# A nanobody against phosphohistidine phosphatase

The target is phosphohistidine phosphatase from Candidatus Marinarcus aquaticus: MMLELFLIRHAKSSWKDLTLDDFERPLNKRGKYSALFMSEKLLKKAAIPDMILCSPAKRAKATSKPFCKTLKVSNIHFDPLIYEASMHDLYTMIKQISPSHKKVFLIGHNPELNALAYELVQHQENIPTCGIVHIQFHTQLWENVTQECAKKVNFYFPKQYNDFFDYF

The starting nanobody, numbered sequentially along its chain: QVQLVESGGGLVQAGGSLRLSCAASGSTFSLYAMGWYRQAPGKQRDFLAVILGDGDTEYADSVKGRFTISRDNAKNTAYLQMNSLKVEDTAVYYCAAARTSRNSRAYWGQGTQVTVSS

Folding the sequences together gives this model.
């Protein structure tokens, strides 16, 4: 039996108001489209999570909305730790997931998502906004996840798809 | 930590053009989003344009097509090219900068007056 983790970077932010506290920084128009687009791609792949862990930052919450709507997921948790996490904090958080959840989305921020993807599966590419790294673990308990049981299944991002540009 | 100095303001006739400059000092310029804003007497400060370190831009609808933001990272300077100026463009124009990071704060210039006469 396998556990699955989708590392999802929030969609693109707006910088129209340079005076905003970072926590309150919203998505821009492209970011809103990207989140919807990628949620539809995950639906086509039947990638339906049992739980979503999400940063409470405005841009991350906004990113999660199309994922929840398109994939019909109500089990979403907003954890302030994700907003200010180190890679180590995220790793510890993942190990604490209940074994009743087999497929989990983590919506967070760089550079910590880049660092975690590298640590677990040696993924060296930058995760662009709304990029998704899909990881499988060959274990039944989240507390046992390590690099040694991890496999990168795929890496998805908006600009990888020709039909991404149909929405502009 | 970052100091911003605007220049290029002045008096211009309606239909004319001006180019504003915003010179930055004190930090790595390429890490900053640079923005232009304006404030007319008795009004709130309005967003005009922003340019990110990678060159991405956003504009207010009221100036799109007339104003162009640009940057020269080698000179640590952002520019606002203003064409087809109208009397209602009369304001103090402010440059602003913020790092595109979670703990960012905005820095502001002192402003430069632009006056458009008919």
């Amino acid at each position: 039996m396998m556990l699955e983790l989708f590392l999802i970077r929030h969609a693109k932010s707006s910088w129209k108001d340079l005076t905003l506290d970072d926590f309150e920084r919203p998505l821009n128009k492209r970011g809103k489209y990207s989140a919807l687009f990628m949620s539809e791609k995950l639906l086509k792949k039947a990638a339906i999570p049992d739980m979503i862990l999400c940063s409470p930052a405005k841009r991350a919450k906004a990113t999660s909305k199309p994922f929840c709507k398109t994939l019909k997921v109500s089990n979403i948790h907003f954890d302030p730790l994700i907003y200010e996490a180190s890679m180590h904090d995220l790793y510890t958080m993942i190990k604490q997931i209940s074994p009743s959840h087999k497929k989990v989305f983590l919506i967070g921020h760089n550079p910590e998502l880049n660092a975690l993807a590298y640590e677990l599966v040696q993924h060296q590419e930058n995760i662009p906004t709304c990029g998704i790294v899909h990881i499988q673990f060959h274990t039944q308990l989240w507390e046992n996840v390590t690099q040694e049981c991890a496999k990168k299944v795929n890496f998805y991002f908006p600009k990888q798809y020709n039909d991404f540009f149909d929405y502009f | 930590q970052v100091q911003l100095v605007e220049s290029g303001g002045g008096l211009v006739q309606a239909g004319g053009s001006l180019r504003l400059s915003c010179a930055a000092s004190g930090s790595t310029f390429s890490l900053y989003a640079m923005g232009w804003y304006r404030q007319a007497p008795g009004k709130q400060r309005d967003f005009l344009a922003v340019i990110l370190g990678d060159g991405d831009t956003e504009y207010a609808d009221s100036v799109k097509g007339r104003f162009t933001i640009s940057r020269d990272n080698a000179k640590n300077t952002a520019y606002l090219q203003m064409n087809s100026l109208k009397v209602e463009d009369t304001a103090v124009y402010y440059c602003a900068a913020a790092r595109t990071s979670r703990n960012s704060r905005a820095y502001w210039g002192q402003g430069t007056q632009v006056t458009v006469s008919s």

All structures and binding changes here are computed predictions, not measurements.

## Around target Lys12 and Trp15

Trial 1 swaps binder Tyr32 to Asp, Leu52 to Asp, Thr57 to Glu and Ala98 to Val. Leu52 rests against target Trp15 and Ala98 against target Leu18, while the others make no lasting contact. The thing to know about these swaps is that they are predicted to strengthen the interaction, making this variant the current lead.

Asp52 forms a salt bridge with target Lys12, and Asp32 and Val98 meet target Trp15. Binder Asp54 and Asp56 gain bridges to target Arg9 and Lys159, respectively. A more acidic CDR2 probably suits this basic patch, though no swap is tested alone.

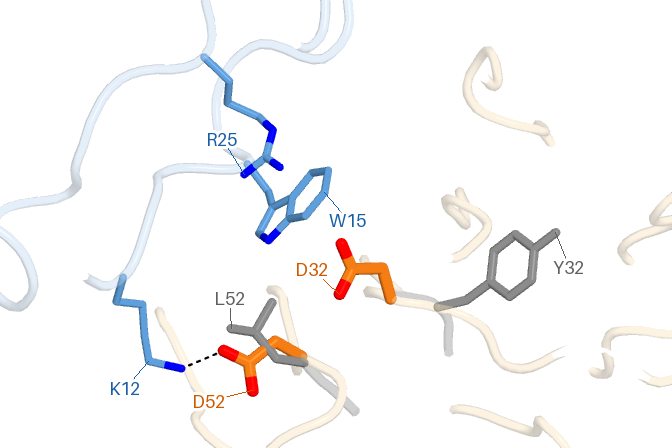
Leu52 to Asp and Tyr32 to Asp near target Lys12, Trp15 and Arg25, with old side chains gray, new ones orange and target residues blue. Throughout, dashed lines are the polar contacts of just the one model drawn; a bond that most other predictions lack is treated as absent in the text.

## The CDR3 tip and CDR2

Trial 2 swaps Asp56 to Tyr, Ala96 to Ser and Arg102 to Pro. Asp56 pairs with target Lys12, Arg30 and Lys159, and Ala96 grazes target Leu18. Arg102 lies against target Asp22, Tyr83 and His109, hydrogen-bonds to the target backbone at Tyr83 and Asn110, and bridges to target Glu112. Given these swaps, the binder is expected to bind worse, so the current lead stays.

Tyr56 and Pro102 keep some packing, and the Pro102 backbone bonds to target Arg59. Both positions lose their salt bridges, which may explain the decline.

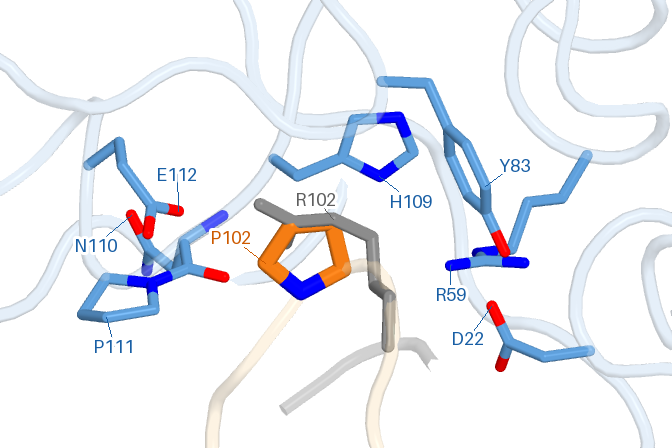
Arg102 to Pro among target Asp22, Arg59, Tyr83, His109 and Glu112.

Trial 3 swaps Asp32 to Glu, Asp54 to Trp, Glu58 to Asp and Arg102 to Lys. On the target, Asp32 touches Trp15, Asp54 reaches Arg9, Lys12 and Asn126, Glu58 meets Lys16 and Asn28, and Arg102 holds its network around Tyr83. Predicted affinity moves downward, and the swaps are dropped.

Trp54 only leans on target Asn126, Asp58 lacks the bridge to target Lys16, and Lys102 just brushes target Tyr83. Positive charge alone may not replace arginine's branched hydrogen-bonding group.

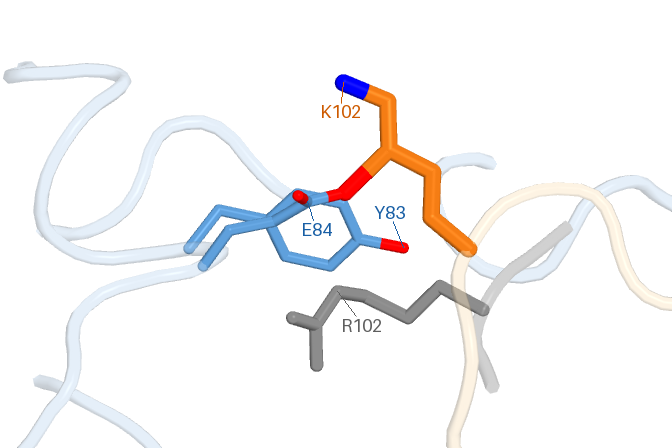
Arg102 to Lys near target Tyr83 and Glu84, with the old binder overlaid on the new pose.

Trial 4 swaps Asp54 to Ile and Arg102 to Phe, replacing the partners of target Arg9, Lys12 and Glu112. The modelled interface becomes far weaker, and the current lead stands. The variant cannot be placed reliably, so its contacts are unknown, but neither new side chain can form a salt bridge.

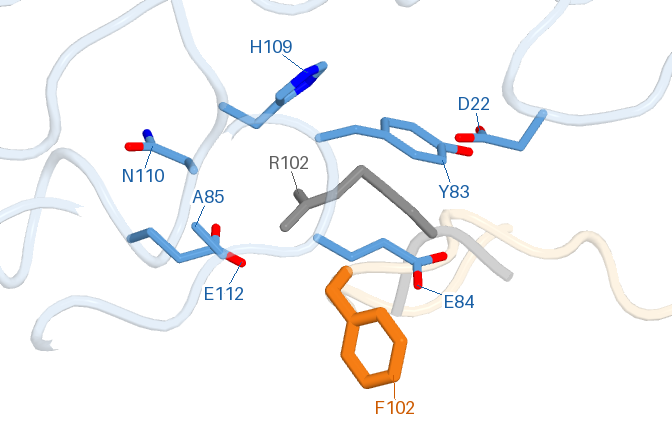
Arg102 to Phe, shown with target Asp22, Tyr83, His109 and Glu112.

Trial 5 swaps Asp52 to Pro, Asp54 to Tyr, Glu58 to Asn and Val98 to Ile. Between them, the three acids pair with target Arg9, Lys12 and Lys16, while Val98 touches target Trp15. This set leaves the predicted interaction about the same and is not kept.

The binder shifts, setting Tyr54 against target Asn110 and Pro111 and Ile98 against target Trp15 and Leu18. Binder Asp56 trades target Lys12 for Arg9. The new packing may offset the lost charge pairs.

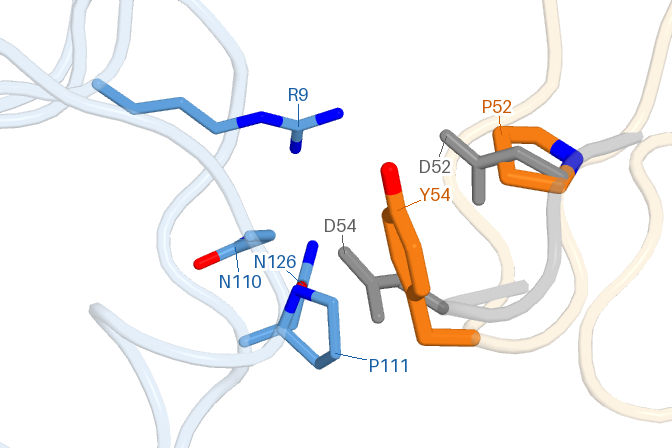
Asp54 to Tyr and Asp52 to Pro near target Arg9, Asn110, Pro111 and Asn126, with the old binder overlaid.

Trial 6 swaps Arg99 to Ala and Asn103 to Lys. Arg99 has no regular partner, and Asn103 skims target Tyr83 and Glu84. With this pair, the binder is expected to bind better, and it becomes the current lead. Neither new residue steadily touches the target, so contacts do not explain the gain.

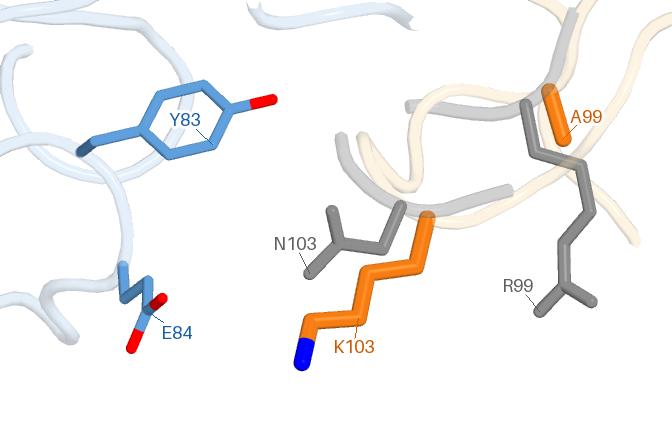
Asn103 to Lys and Arg99 to Ala, shown with target Tyr83 and Glu84.

## CDR2 and the base of CDR3

Trial 7 swaps Asp56 to Thr and Val98 to Asp. Asp56 bridges to the target's basic patch, and Val98 sits on target Trp15. Computed affinity moves sharply downward, and neither swap is kept.

In a shifted pose, Thr56 retains only packing against target Arg30, and Asp98 lies against target Trp15. Lost salt bridges and a charge beside an aromatic ring are both plausible costs.

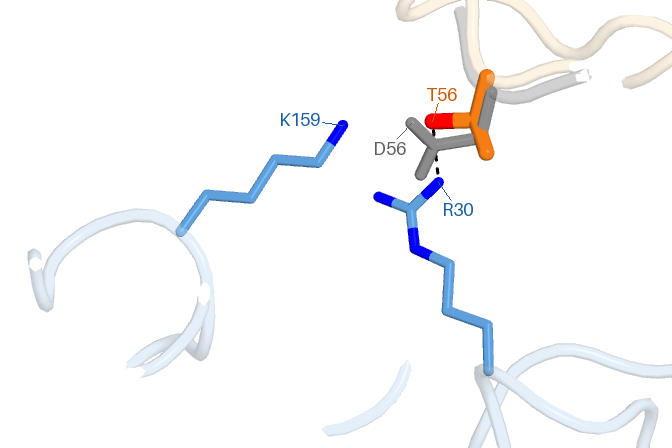
Asp56 to Thr near target Arg30 and Lys159, with the old binder overlaid.

Trial 8 swaps Asp56 to Tyr, Glu58 to Asn and Val98 to Ile. Asp56 and Val98 start with those same contacts, and Glu58 engages target Lys16 and Asn28. The predicted interface becomes far weaker, leaving the current lead in place.

Tyr56 touches target Lys12 and Arg30 without charge pairing, Asn58 hardly reaches target Lys16, and Ile98 stays on target Trp15. Asn58 and Ile98 also appear in the neutral trial 5, so suspicion falls on losing Asp56, although the accompanying swaps differ.

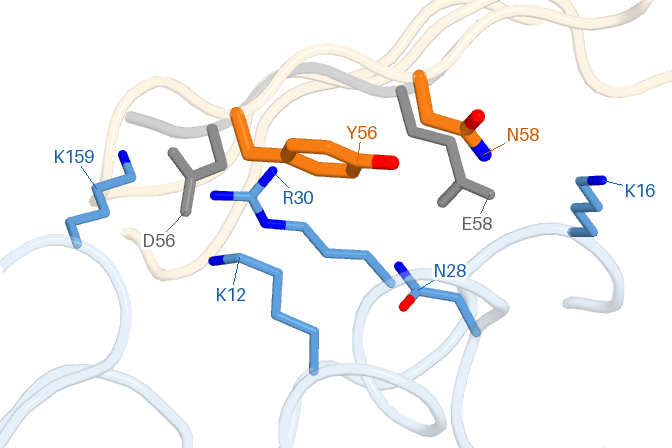
Asp56 to Tyr and Glu58 to Asn among target Lys12, Lys16, Asn28, Arg30 and Lys159.

Trial 9 swaps Asp52 to Leu, Val98 to Ala and Thr100 to Val. Asp52 pairs with target Lys12, Val98 touches target Trp15, and Thr100 has no stable contact. The thing to know about this set is that it greatly weakens the modelled interaction, so it is discarded.

Leu52 and Ala98 both meet target Trp15, but the bridge from position 52 disappears, as does that from binder Asp54 to target Arg9. Nonpolar contact apparently fails to compensate here.

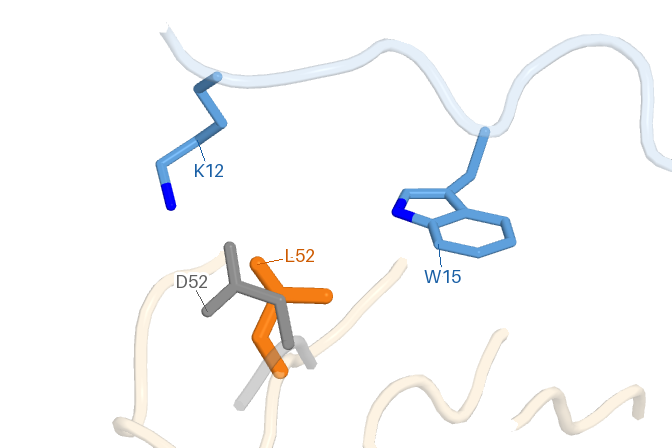
Asp52 to Leu beside target Lys12 and Trp15.

## CDR1 and the flanks of CDR3

Trial 10 swaps Ser30 to Pro, Leu31 to Phe and Arg105 to Glu, all at positions without steady target contact. Given these swaps, the binder is predicted to bind better and becomes the current lead.

The new residues also lack steady contacts, though binder Ser101 now meets target Trp15. The effect may be indirect, through loop shape or overall charge.

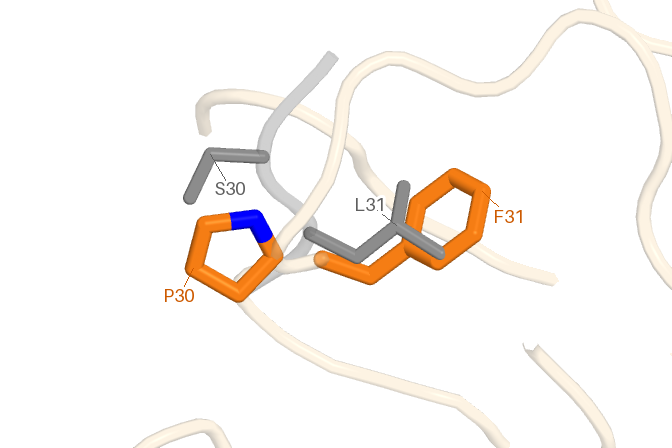
Ser30 to Pro and Leu31 to Phe, with no target residue near enough to draw.

Trial 11 swaps Asp32 to Phe, Asp52 to Ile, Ser101 to Pro and Glu105 to Gln. Ser101 and, faintly, Asp32 touch target Trp15, Asp52 pairs with target Lys12, and Glu105 has no partner. Predicted affinity falls steeply, and the current lead stays.

Phe32, Ile52 and Pro101 gather on target Trp15, but the Asp52 bridge is gone and binder Asp54 loses target Arg9, Lys12 and Asn126. Those polar links seem worth more than the added packing.

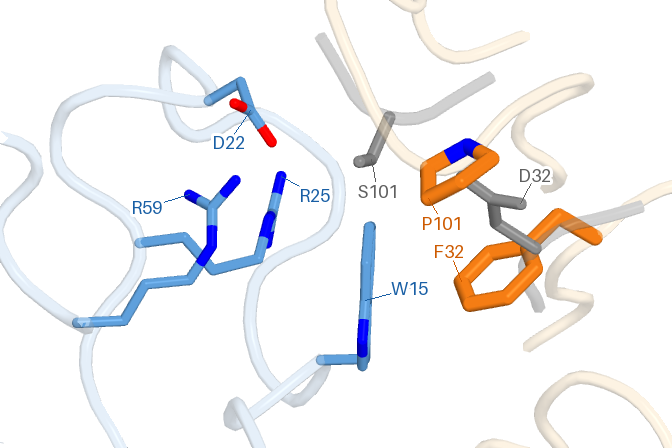
Ser101 to Pro and Asp32 to Phe near target Trp15, Asp22, Arg25 and Arg59.

Trial 12 swaps Ala96 to His, Val98 to Thr and Ser101 to Thr. Ala96 grazes target Leu18, and the other two rest on target Trp15. The computed interface becomes much weaker, and the swaps are set aside.

The pose shifts: Thr98 stays on target Trp15, Thr101 loses contact, and His96 still only grazes target Leu18. Bulk at 96 or polarity at 98 may be responsible, but the contacts do not settle it.

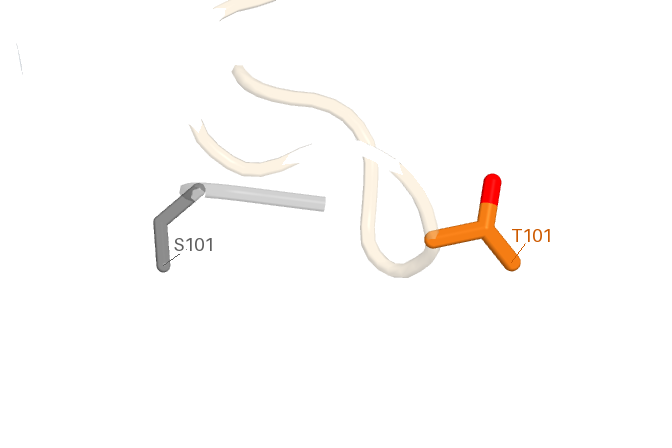
Ser101 to Thr, with the old binder overlaid and no target residue within drawing range.

Trial 13 swaps Thr28 to Ser, Thr100 to Arg and Ala106 to Val. Only Ala106 has a steady partner, target Leu18. These swaps strengthen the predicted interaction and pass into the current lead.

Val106 stays on target Leu18, perhaps fitting it more fully, while Ser28 and Arg100 find no partner. New hydrogen bonds from binder Asp54 to the target Thr129 backbone and from binder Ser101 to target Asp22 may also help.

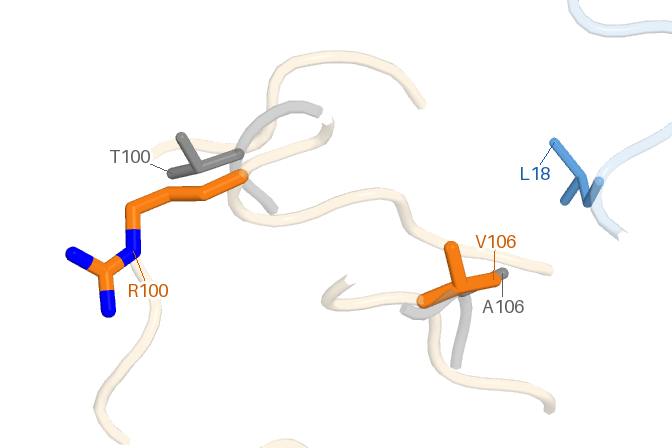
Ala106 to Val and Thr100 to Arg, shown with target Leu18.

## The polar contacts of CDR2 and CDR3

Trial 14 swaps Asp54 to Gln, Glu58 to Thr, Ser101 to Ile and Arg102 to Trp. Their target partners include Arg9, Asn28, Asp22 and Glu112, respectively. With these swaps, the binder is expected to bind far worse, so none is kept. No dependable pose emerges, and the loss of several polar links is only a likely explanation.

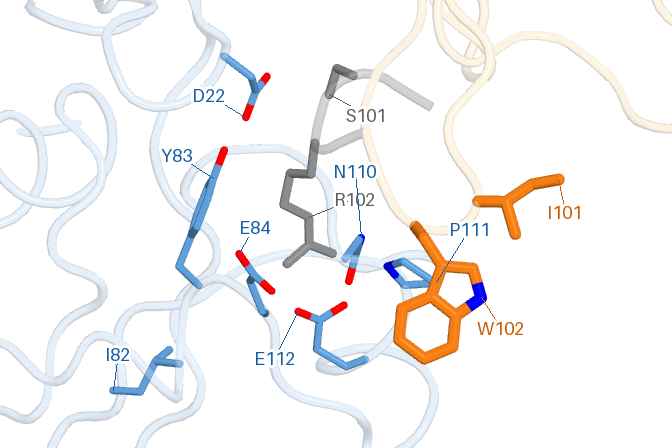
Arg102 to Trp and Ser101 to Ile, overlaid on the earlier pose near target Asp22, Tyr83, Asn110 and Glu112.

Trial 15 swaps Asp52 to Thr, Ser101 to Pro and Arg102 to Thr. On the target, Asp52 holds Lys12, Ser101 meets Trp15 and Asp22, and Arg102 engages the site around Tyr83 and Glu112. Modelled affinity moves far downward, and the current lead stands.

The binder shifts, Thr52 rests on target Trp15, and Pro101 and Thr102 make no lasting contact. Binder Asp54 also loses several partners, suggesting that both loops loosen.

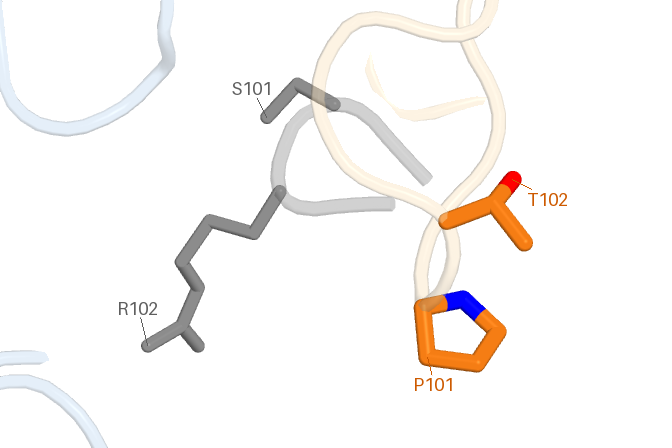
Arg102 to Thr and Ser101 to Pro, with the old binder overlaid and no target residue close enough to show.

## The whole interface

The best design carries the swaps of trials 1, 6, 10 and 13. It has a confidently modelled interface and is predicted to bind far better than the start.

Its sequence: QVQLVESGGGLVQAGGSLRLSCAASGSSFPFDAMGWYRQAPGKQRDFLAVIDGDGDEEYADSVKGRFTISRDNAKNTAYLQMNSLKVEDTAVYYCAAVARSRKSEVYWGQGTQVTVSS

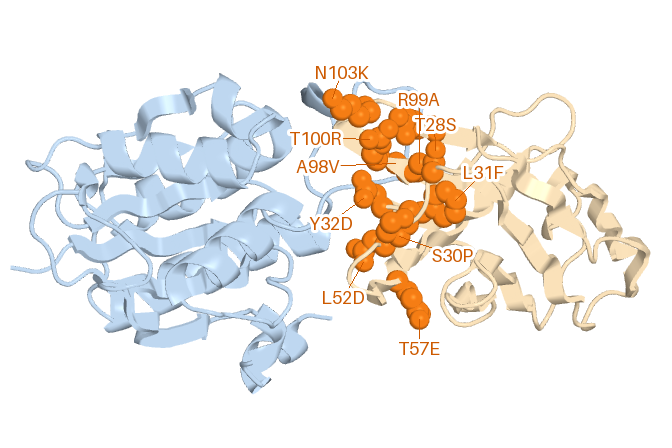
The final complex, with the target pale blue, the binder pale orange and side chains that differ from the start as orange spheres.

The predictions favor an acidic CDR2, with Asp52, Asp54 and Asp56 facing the target's Arg9, Lys12, Arg30 and Lys159. They also favor arginine at binder position 102, bridging to target Glu112 and bonding to nearby backbone. Against target Trp15 and Leu18, they prefer modest nonpolar side chains such as Val98 and Val106, supported by binder Tyr37, Val50 and Trp108. A small polar Ser101 reaches target Asp22.

Because swaps come in groups, these preferences are inferences. Every variant replacing Asp56, Ser101 or Arg102 fares worse, whereas Asp52 and Asp54 are lost without clear cost once, in a shifted pose. The predictions argue against polar side chains at binder position 98, and against giving up CDR2 salt bridges for more packing on target Trp15.